The target was a UPF0149 family protein from an unclassified Mesorhizobium, and the sequence shown may be only one domain of it.

Target sequence: MSAIDDMALSDEALEAWMAIKPAPRPLVRTMSALDGFVTAAVTGPRFADPQDWMCPLMGLPRDALAKGSATDHAVFASVARIHNRINETLFDRPQDYAPRFATKPSGGIDPRPWCQGFHAAINLNIKNGNRYSTSTTPTTACCCRS

The site combined a largely greasy, aromatic surface with a charged edge. Its helices supplied Thr39, Thr43, Leu90, Phe91, Pro94, Trp114, Cys115, Phe118 and His119, and its loops Tyr97, Pro99, Phe101 and Tyr132. Lys104, Asp110 and Arg112 brought charge. The binder was a 65-residue minibinder that met this surface with its third and fourth helices and the loop between them.

Starting binder sequence: MEAYRKLLKGYKDAKELIEALKELEKQVEDPDDKEVLEVMIQGVENFDPDRALVIAKKIAEQLGI

Computed backbone of the complex, before any changes:
Amino acid sequence: MSAIDDMALSDEALEAWMAIKPAPRPLVRTMSALDGFVTAAVTGPRFADPQDWMCPLMGLPRDALAKGSATDHAVFASVARIHNRINETLFDRPQDYAPRFATKPSGGIDPRPWCQGFHAAINLNIKNGNRYSTSTTPTTACCCRS
Amino acid sequence: MEAYRKLLKGYKDAKELIEALKELEKQVEDPDDKEVLEVMIQGVENFDPDRALVIAKKIAEQLGI
């Protein structure tokens, strides 16, 4: 059992924390949306450091990884555990990967929270600009005019 | 549904896959399915193609598309 597992919140406690956190609010407020966000963070263009994505994701100051409360560290441990599980599954056992969709009140699958979290991660990457491995050749982006 | 599954099986090039997904998106009428296809398009545009295809395939399986 790793130190992260000892520190991490249950899914229920983490979701409650996201739902009630005052401003600045987390970018996502449900476990489904968090799953979508972290999946995009695992598979998308690089973030340089955990504080570049984990802190804005949870609405915590950049120095909270070092100086945050015990609760802040438990929240970060929870997100790190989710990140590591998704990364291990996608990299080592992709057949076991499954998105964590929400359930509609009617009982069916609701993909929208997951997709919203996924988009939030893409938008954060765009805002961080210099974290992307970008093409330095202006003409590369226009090669698909057809 | 069947067209979507053929799409995922047939492409080796991220650029070709993106163009095919955009064409499929035009044919789909369900707003939830359109949002899922947009996630797949953005994923392939911004992600490693192999992992983006894994994610797209599993989304399609869960949604039955």

In the starting model, binder Val39 and Ile55 sat against the greasy surface, while binder Asp32 paired with target Lys104 and Arg112. All structures here were modelled rather than measured, and whether a swap strengthened, weakened or preserved binding was likewise judged by computation. Each mutant was compared with the parent sequence, the best design up to that point.

Mutant 1: Asn46 to Leu

The predicted effect of Asn46 to Leu on binding was null, and the parent sequence was kept. Asn46, at the end of helix 3, only grazed the target's Gly44, Pro45 and Ile122. Leu46 made a similarly faint contact with Tyr132. With so little contact before or after, the side chain's polarity probably mattered little.

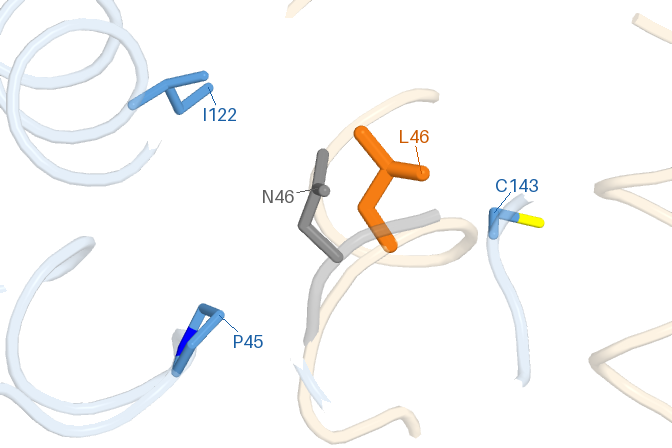
Close-up of Asn46 to Leu, with the old side chain gray, the new one orange, and the target's Pro45, Ile122 and Cys143 blue. Here and below, any dashes link polar atoms that lie close in one sampled model; the discussion ignores those that don't recur across predictions.

Mutant 2: Lys58 to Leu

Summed up in a word, the predicted binding of the Lys58 to Leu mutant was worse, so the parent sequence stayed. Lys58, on helix 4, had lain along the target's Gln95 and Tyr97, its side chain hydrogen-bonded to the backbone of Gln95. Leu58 could not be placed reliably. Leucine cannot make that hydrogen bond, which may explain part of the loss.

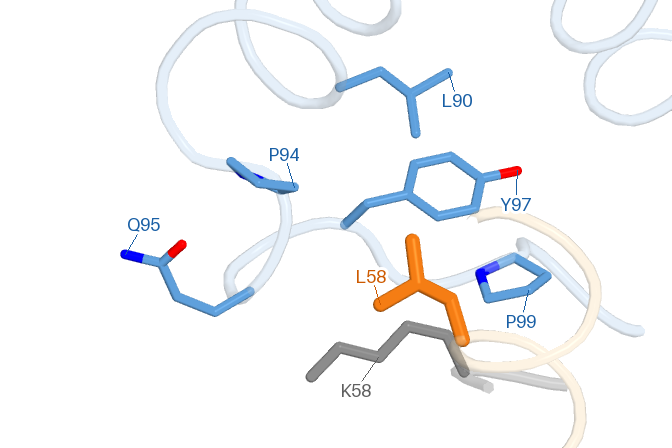
Close-up of Lys58 to Leu beside the target's Leu90, Pro94, Gln95, Tyr97 and Pro99.

Mutant 3: Lys58 to Ala

Seemingly, the Lys58 to Ala mutant's predicted affinity was higher than that of the parent sequence, and it became the new parent. The hydrogen bond to Gln95 was lost here too, but Ala58 rested against the target's Tyr97. A small, nonpolar side chain probably suited this spot better than a bulkier one. Nearby, the backbone of binder Asp48 gained a hydrogen bond with the backbone of target Thr43.

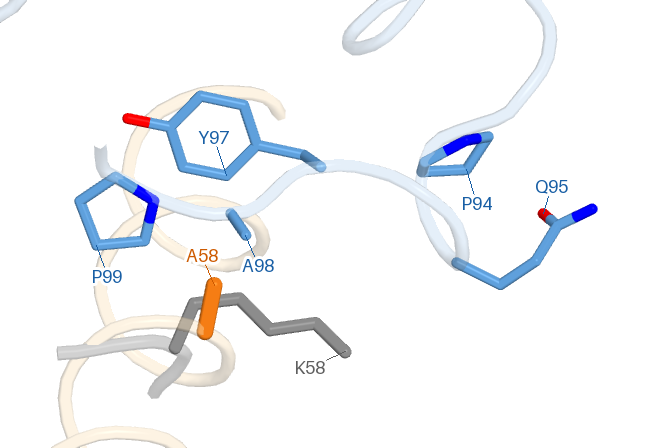
Close-up of Lys58 to Ala beside the target's Pro94, Gln95, Tyr97, Ala98 and Pro99.

Mutant 4: Phe47 to Gln with Ala52 to Met

Computationally, the binder carrying Phe47 to Gln and Ala52 to Met bound favorably compared with the parent sequence, and both swaps were carried forward. Phe47, in the loop between the helices, had touched the target's Ala40, Thr43, Phe118 and Tyr132. Gln47 instead hydrogen-bonded to Thr43 and, through its side chain, to the backbone of Ala40. On helix 4, Ala52 had made no lasting contact, whereas Met52 reached Phe118. Methionine's greasy length may have helped there, but the two swaps were not separated.

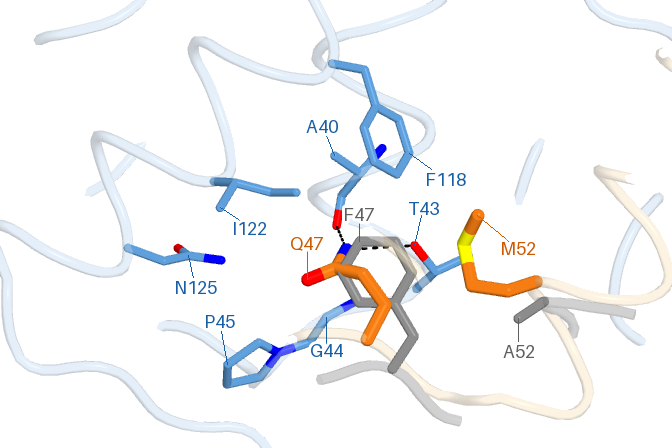
Close-up of Phe47 to Gln and Ala52 to Met, with the target's Ala40, Thr43, Gly44, Pro45, Phe118, Ile122 and Asn125.

Mutant 5: Gln47 to Gly

The predicted effect of Gln47 to Gly on binding was favorable, and the mutant became the parent sequence. Gly47 gave up both hydrogen bonds and merely brushed the target's Thr43, Gly44 and Tyr132. Elsewhere, binder Val36 gained contact with Cys115, and Met40 with Trp114. The direct contacts at position 47 do not explain the gain; perhaps the loop settled better without a side chain there.

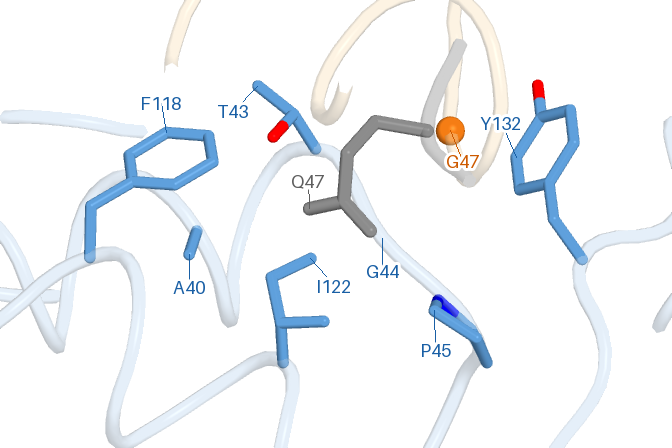
Close-up of Gln47 to Gly beside the target's Ala40, Thr43, Gly44, Pro45, Phe118, Ile122 and Tyr132.

Mutant 6: Val39 to Met

In a word, the Val39 to Met mutant was predicted to be worse, and by a wide margin; the parent sequence stayed. Val39, on helix 3, had nestled against the target's Cys115, Phe118 and His119. Met39 kept the first two, exchanged His119 for Trp114, and coincided with the loss of Trp114 contacts from binder Met40 and Ile55. The longer side chain was probably too large for this crowded spot.

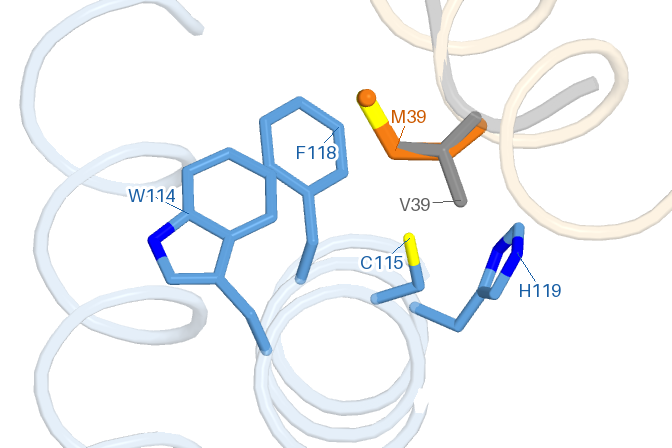
Close-up of Val39 to Met beside the target's Trp114, Cys115, Phe118 and His119.

Mutant 7: Ile59 to Val

Seemingly, the Ile59 to Val mutant's predicted affinity was higher than that of the parent sequence, which it replaced. Ile59, on helix 4, had touched the target's Pro99, Phe101 and Trp114. Val59 kept the first two and let go of Trp114, while binder Asp32 lost its salt bridge with Arg112. Fewer contacts do not account for a gain, though the slightly smaller side chain may have fitted with less strain.

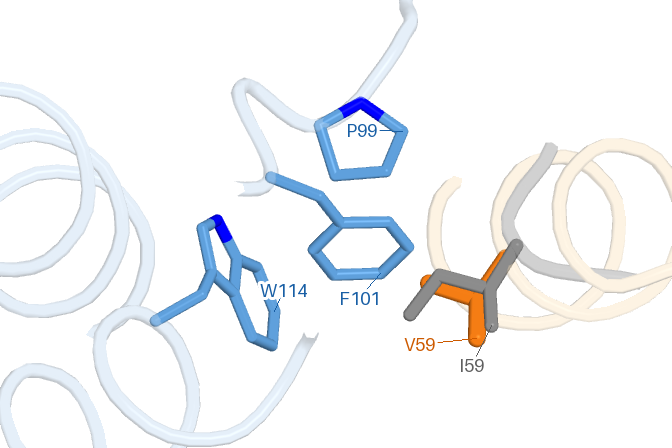
Close-up of Ile59 to Val beside the target's Pro99, Phe101 and Trp114.

Mutant 8: Pro49 to Lys with Ala58 to Leu

Computationally, the binder carrying Pro49 to Lys and Ala58 to Leu bound far less favorably than the parent sequence, which was retained. Pro49, at the start of helix 4, had no lasting target contact, while Ala58 rested against Tyr97. Neither new side chain could be placed reliably. Leucine had also fared poorly at position 58 when it replaced lysine, but the share due to each swap here is unknown.

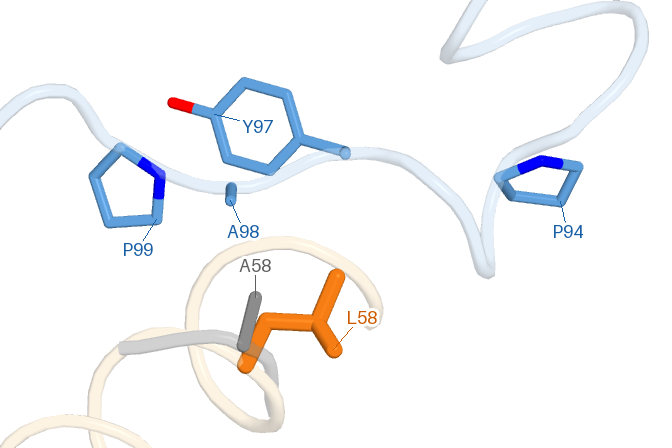
Close-up of Ala58 to Leu, one of this mutant's two swaps, beside the target's Pro94, Tyr97, Ala98 and Pro99.

Mutant 9: Gln62 to Lys

The predicted effect of Gln62 to Lys on binding was null, and the parent sequence was kept. Gln62, near the end of helix 4, had touched the target's Pro99 and Phe101; Lys62 kept only Phe101. Binder Asp32 lost its salt bridge with Lys104, while Met40 gained contact with Phe118. Both side chains at position 62 are long and polar, which may be why the exchange cost little.

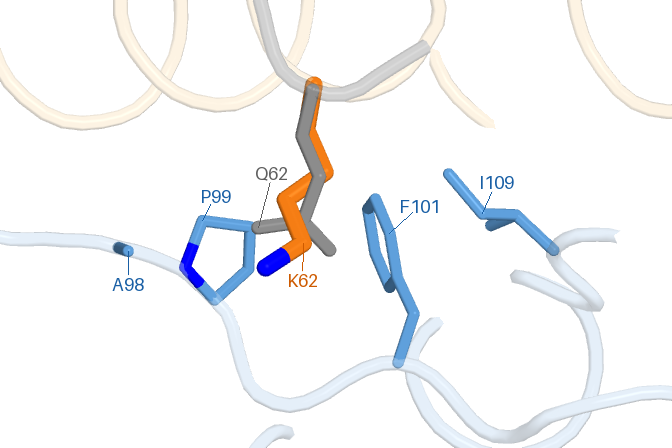
Close-up of Gln62 to Lys beside the target's Ala98, Pro99, Phe101 and Ile109.

Mutant 10: Arg51 to Trp with Ile55 to Phe

In a word, the mutant with Arg51 to Trp and Ile55 to Phe was predicted to be worse, again by a wide margin, and the parent sequence stayed. On helix 4, Arg51 had lain against the target's Thr43, Leu90 and Phe91, and its side chain had hydrogen-bonded to the backbone of Leu90. Ile55 had touched Thr39, Leu90, Tyr97 and Trp114. Neither aromatic replacement settled into a reliable position. Added bulk is a likely cause, but the swaps were not separated.

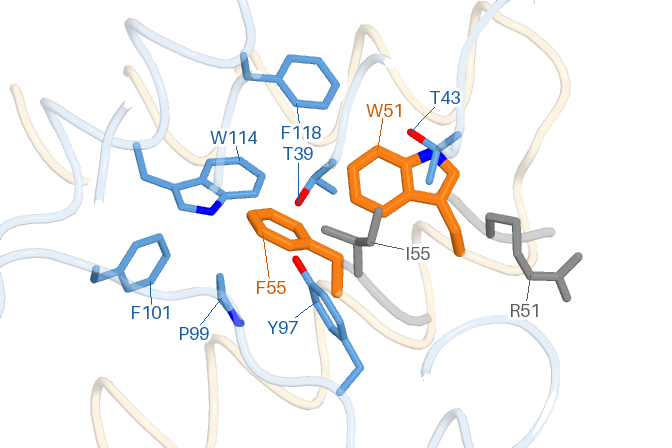
Close-up of Arg51 to Trp and Ile55 to Phe, with the target's Thr39, Thr43, Tyr97, Pro99, Phe101, Trp114 and Phe118.

Mutant 11: Ile55 to Trp

Seemingly, the Ile55 to Trp mutant's predicted affinity was much lower than that of the parent sequence, which remained in place. This swap stood alone, so the loss belongs to position 55. The isoleucine's contacts with the target's Thr39, Leu90, Tyr97 and Trp114 gave way to a tryptophan that could not be placed reliably, probably because it was too big.

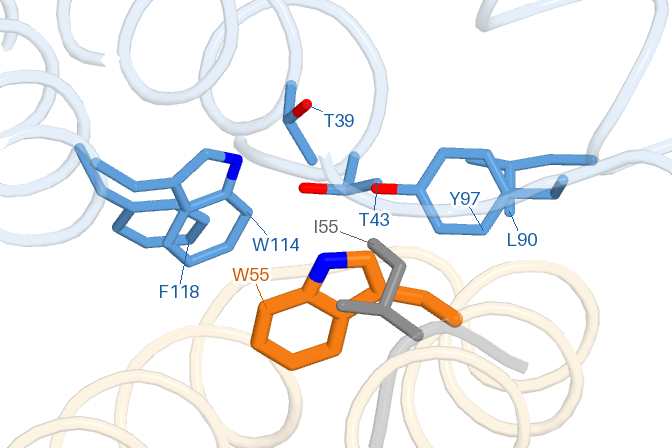
Close-up of Ile55 to Trp beside the target's Thr39, Thr43, Leu90, Tyr97, Trp114 and Phe118.

Mutant 12: Glu35 to Asp with Ile55 to Arg

Computationally, the binder carrying Glu35 to Asp and Ile55 to Arg bound far less favorably than the parent sequence, which was kept. Glu35, on helix 3, had touched the target's Cys115, and Ile55 its greasy neighbors. Neither replacement held a lasting contact, and the whole binder was modelled in a different pose. A charged arginine probably suited that greasy site badly, although the pair leaves the blame unassigned.

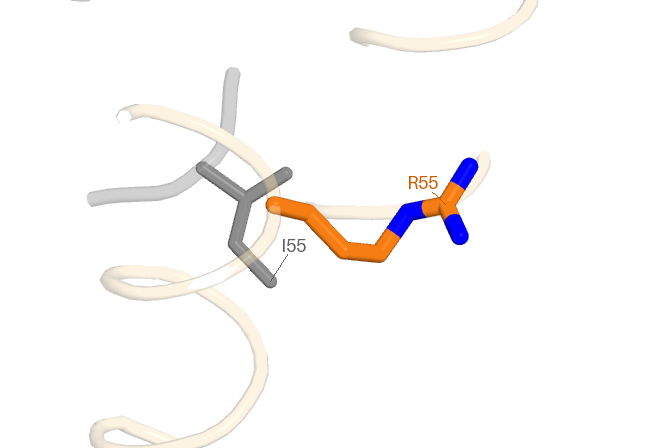
Close-up of Ile55 to Arg, with the old binder laid onto the new pose and no target residue near enough to be drawn.

Mutant 13: Met40 to Trp with Arg51 to Val

The predicted effect of Met40 to Trp with Arg51 to Val on binding was strongly unfavorable, and the parent sequence stayed. Met40, on helix 3, had touched the target's Trp114; Trp40 held no lasting contact. Val51 kept arginine's contacts with Thr43, Leu90 and Phe91 but not the hydrogen bond to Leu90. This mutant alone could not show which swap did the harm.

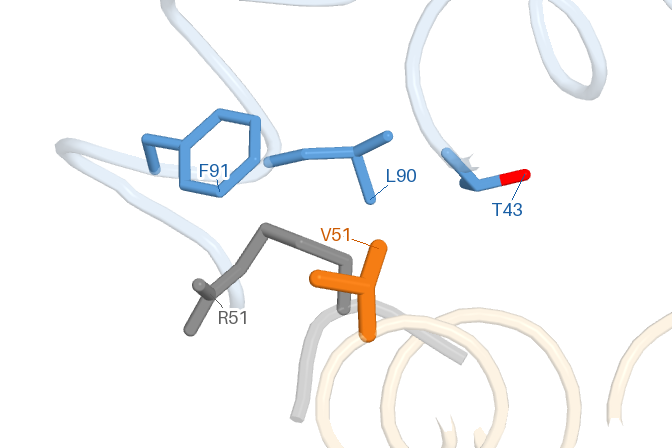
Close-up of Arg51 to Val, one of this mutant's two swaps, beside the target's Thr43, Leu90 and Phe91.

Mutant 14: Met40 to Trp

In a word, the Met40 to Trp mutant was predicted to be worse, once more by a wide margin, so the parent sequence was kept. On its own, the swap again cost the contact with the target's Trp114. Binder Arg51 also lost its hold on Leu90, and Asp48 its contact with Tyr132. Tryptophan was probably too bulky here, and it was enough by itself for a large predicted loss.

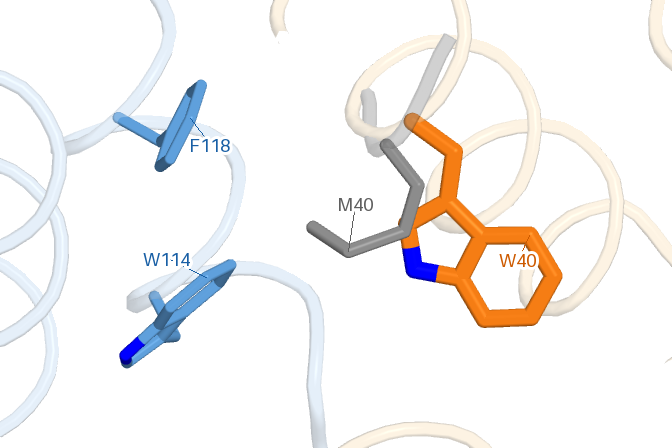
Close-up of Met40 to Trp beside the target's Trp114 and Phe118.

Mutant 15: Asp32 to Arg with Val59 to Leu

Seemingly, the predicted affinity of the mutant with Asp32 to Arg and Val59 to Leu was much lower than that of the parent sequence, which stayed. Asp32, on helix 3, had formed a salt bridge with the target's Lys104, though it also sat near the like-charged Asp110. Arg32 placed positive charge near Lys104 instead, a likely source of repulsion. Leu59 kept Pro99 and Phe101 and added Trp114. The two effects were not separated.

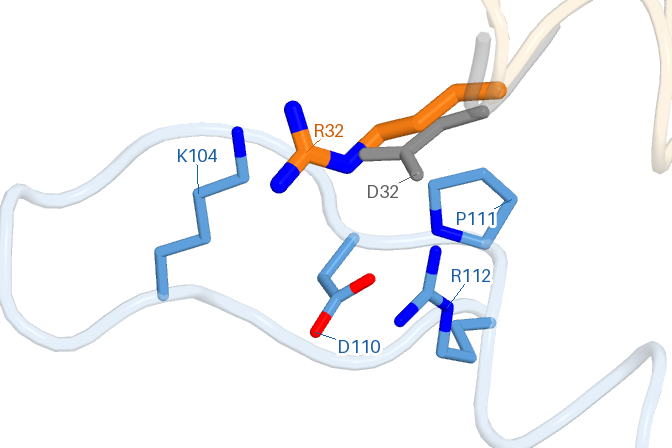
Close-up of Asp32 to Arg, one of this mutant's two swaps, beside the target's Lys104, Asp110, Pro111 and Arg112.

Mutant 16: Arg51 to Leu

Computationally, the binder carrying Arg51 to Leu bound comparably to the parent sequence, which was retained. Leu51 kept the contacts with the target's Thr43, Leu90 and Phe91 but lost the hydrogen bond to the backbone of Leu90. Greasy contact probably made up for the missing polar one.

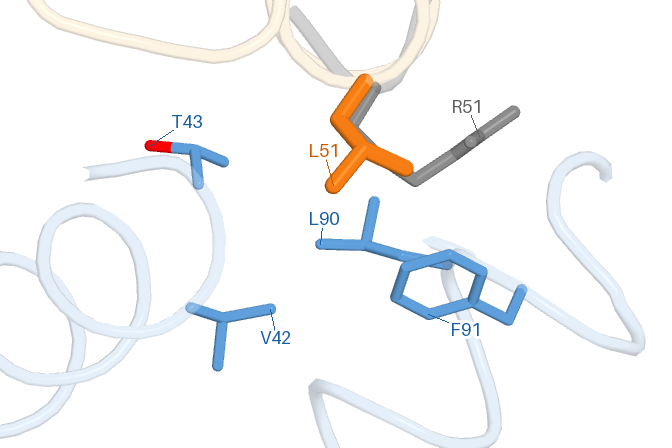
Close-up of Arg51 to Leu beside the target's Val42, Thr43, Leu90 and Phe91.

What this target wants from a binder

The best design overall was the one reached with Ile59 to Val. It also carried Lys58 to Ala, Ala52 to Met and glycine at position 47, and it was predicted to bind far better than the starting design.

Final binder sequence: MEAYRKLLKGYKDAKELIEALKELEKQVEDPDDKEVLEVMIQGVENGDPDRMLVIAKAVAEQLGI

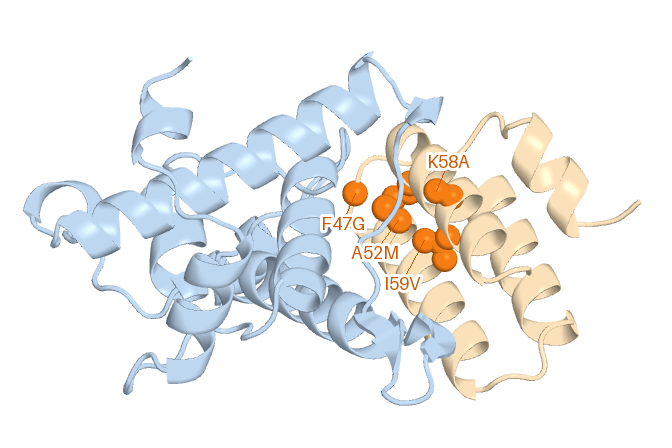
The whole final complex, with the target pale blue, the binder pale orange, and the side chains that differ from the start shown as orange spheres.

The predictions favored greasy side chains of fitted size at the center of the interface. Val39, facing the target's Cys115, Phe118 and His119, did not tolerate methionine. Met40, against Trp114, did not tolerate tryptophan. Ile55, among Thr39, Leu90, Tyr97 and Trp114, did not tolerate tryptophan either; phenylalanine and arginine also accompanied large losses there, but only alongside other swaps.

Smaller was favored at two positions on helix 4: alanine at 58, against Tyr97, and valine at 59, against Pro99 and Phe101. Leucine at 58 was unfavorable alone and again in a pair. In the loop, glycine at 47 was preferred to glutamine. Methionine at 52 reached Phe118, but its benefit was never isolated from the change at 47.

At the charged edge, a negative residue at 32 suited Lys104, and reversing the charge is best avoided, though that swap was tested only with another. Positions 46, 51 and 62 were more forgiving: leucine at 46 or 51 and lysine at 62 left predicted binding about the same. Overall, the predictions favored close fit over added bulk, even where a smaller side chain made fewer contacts.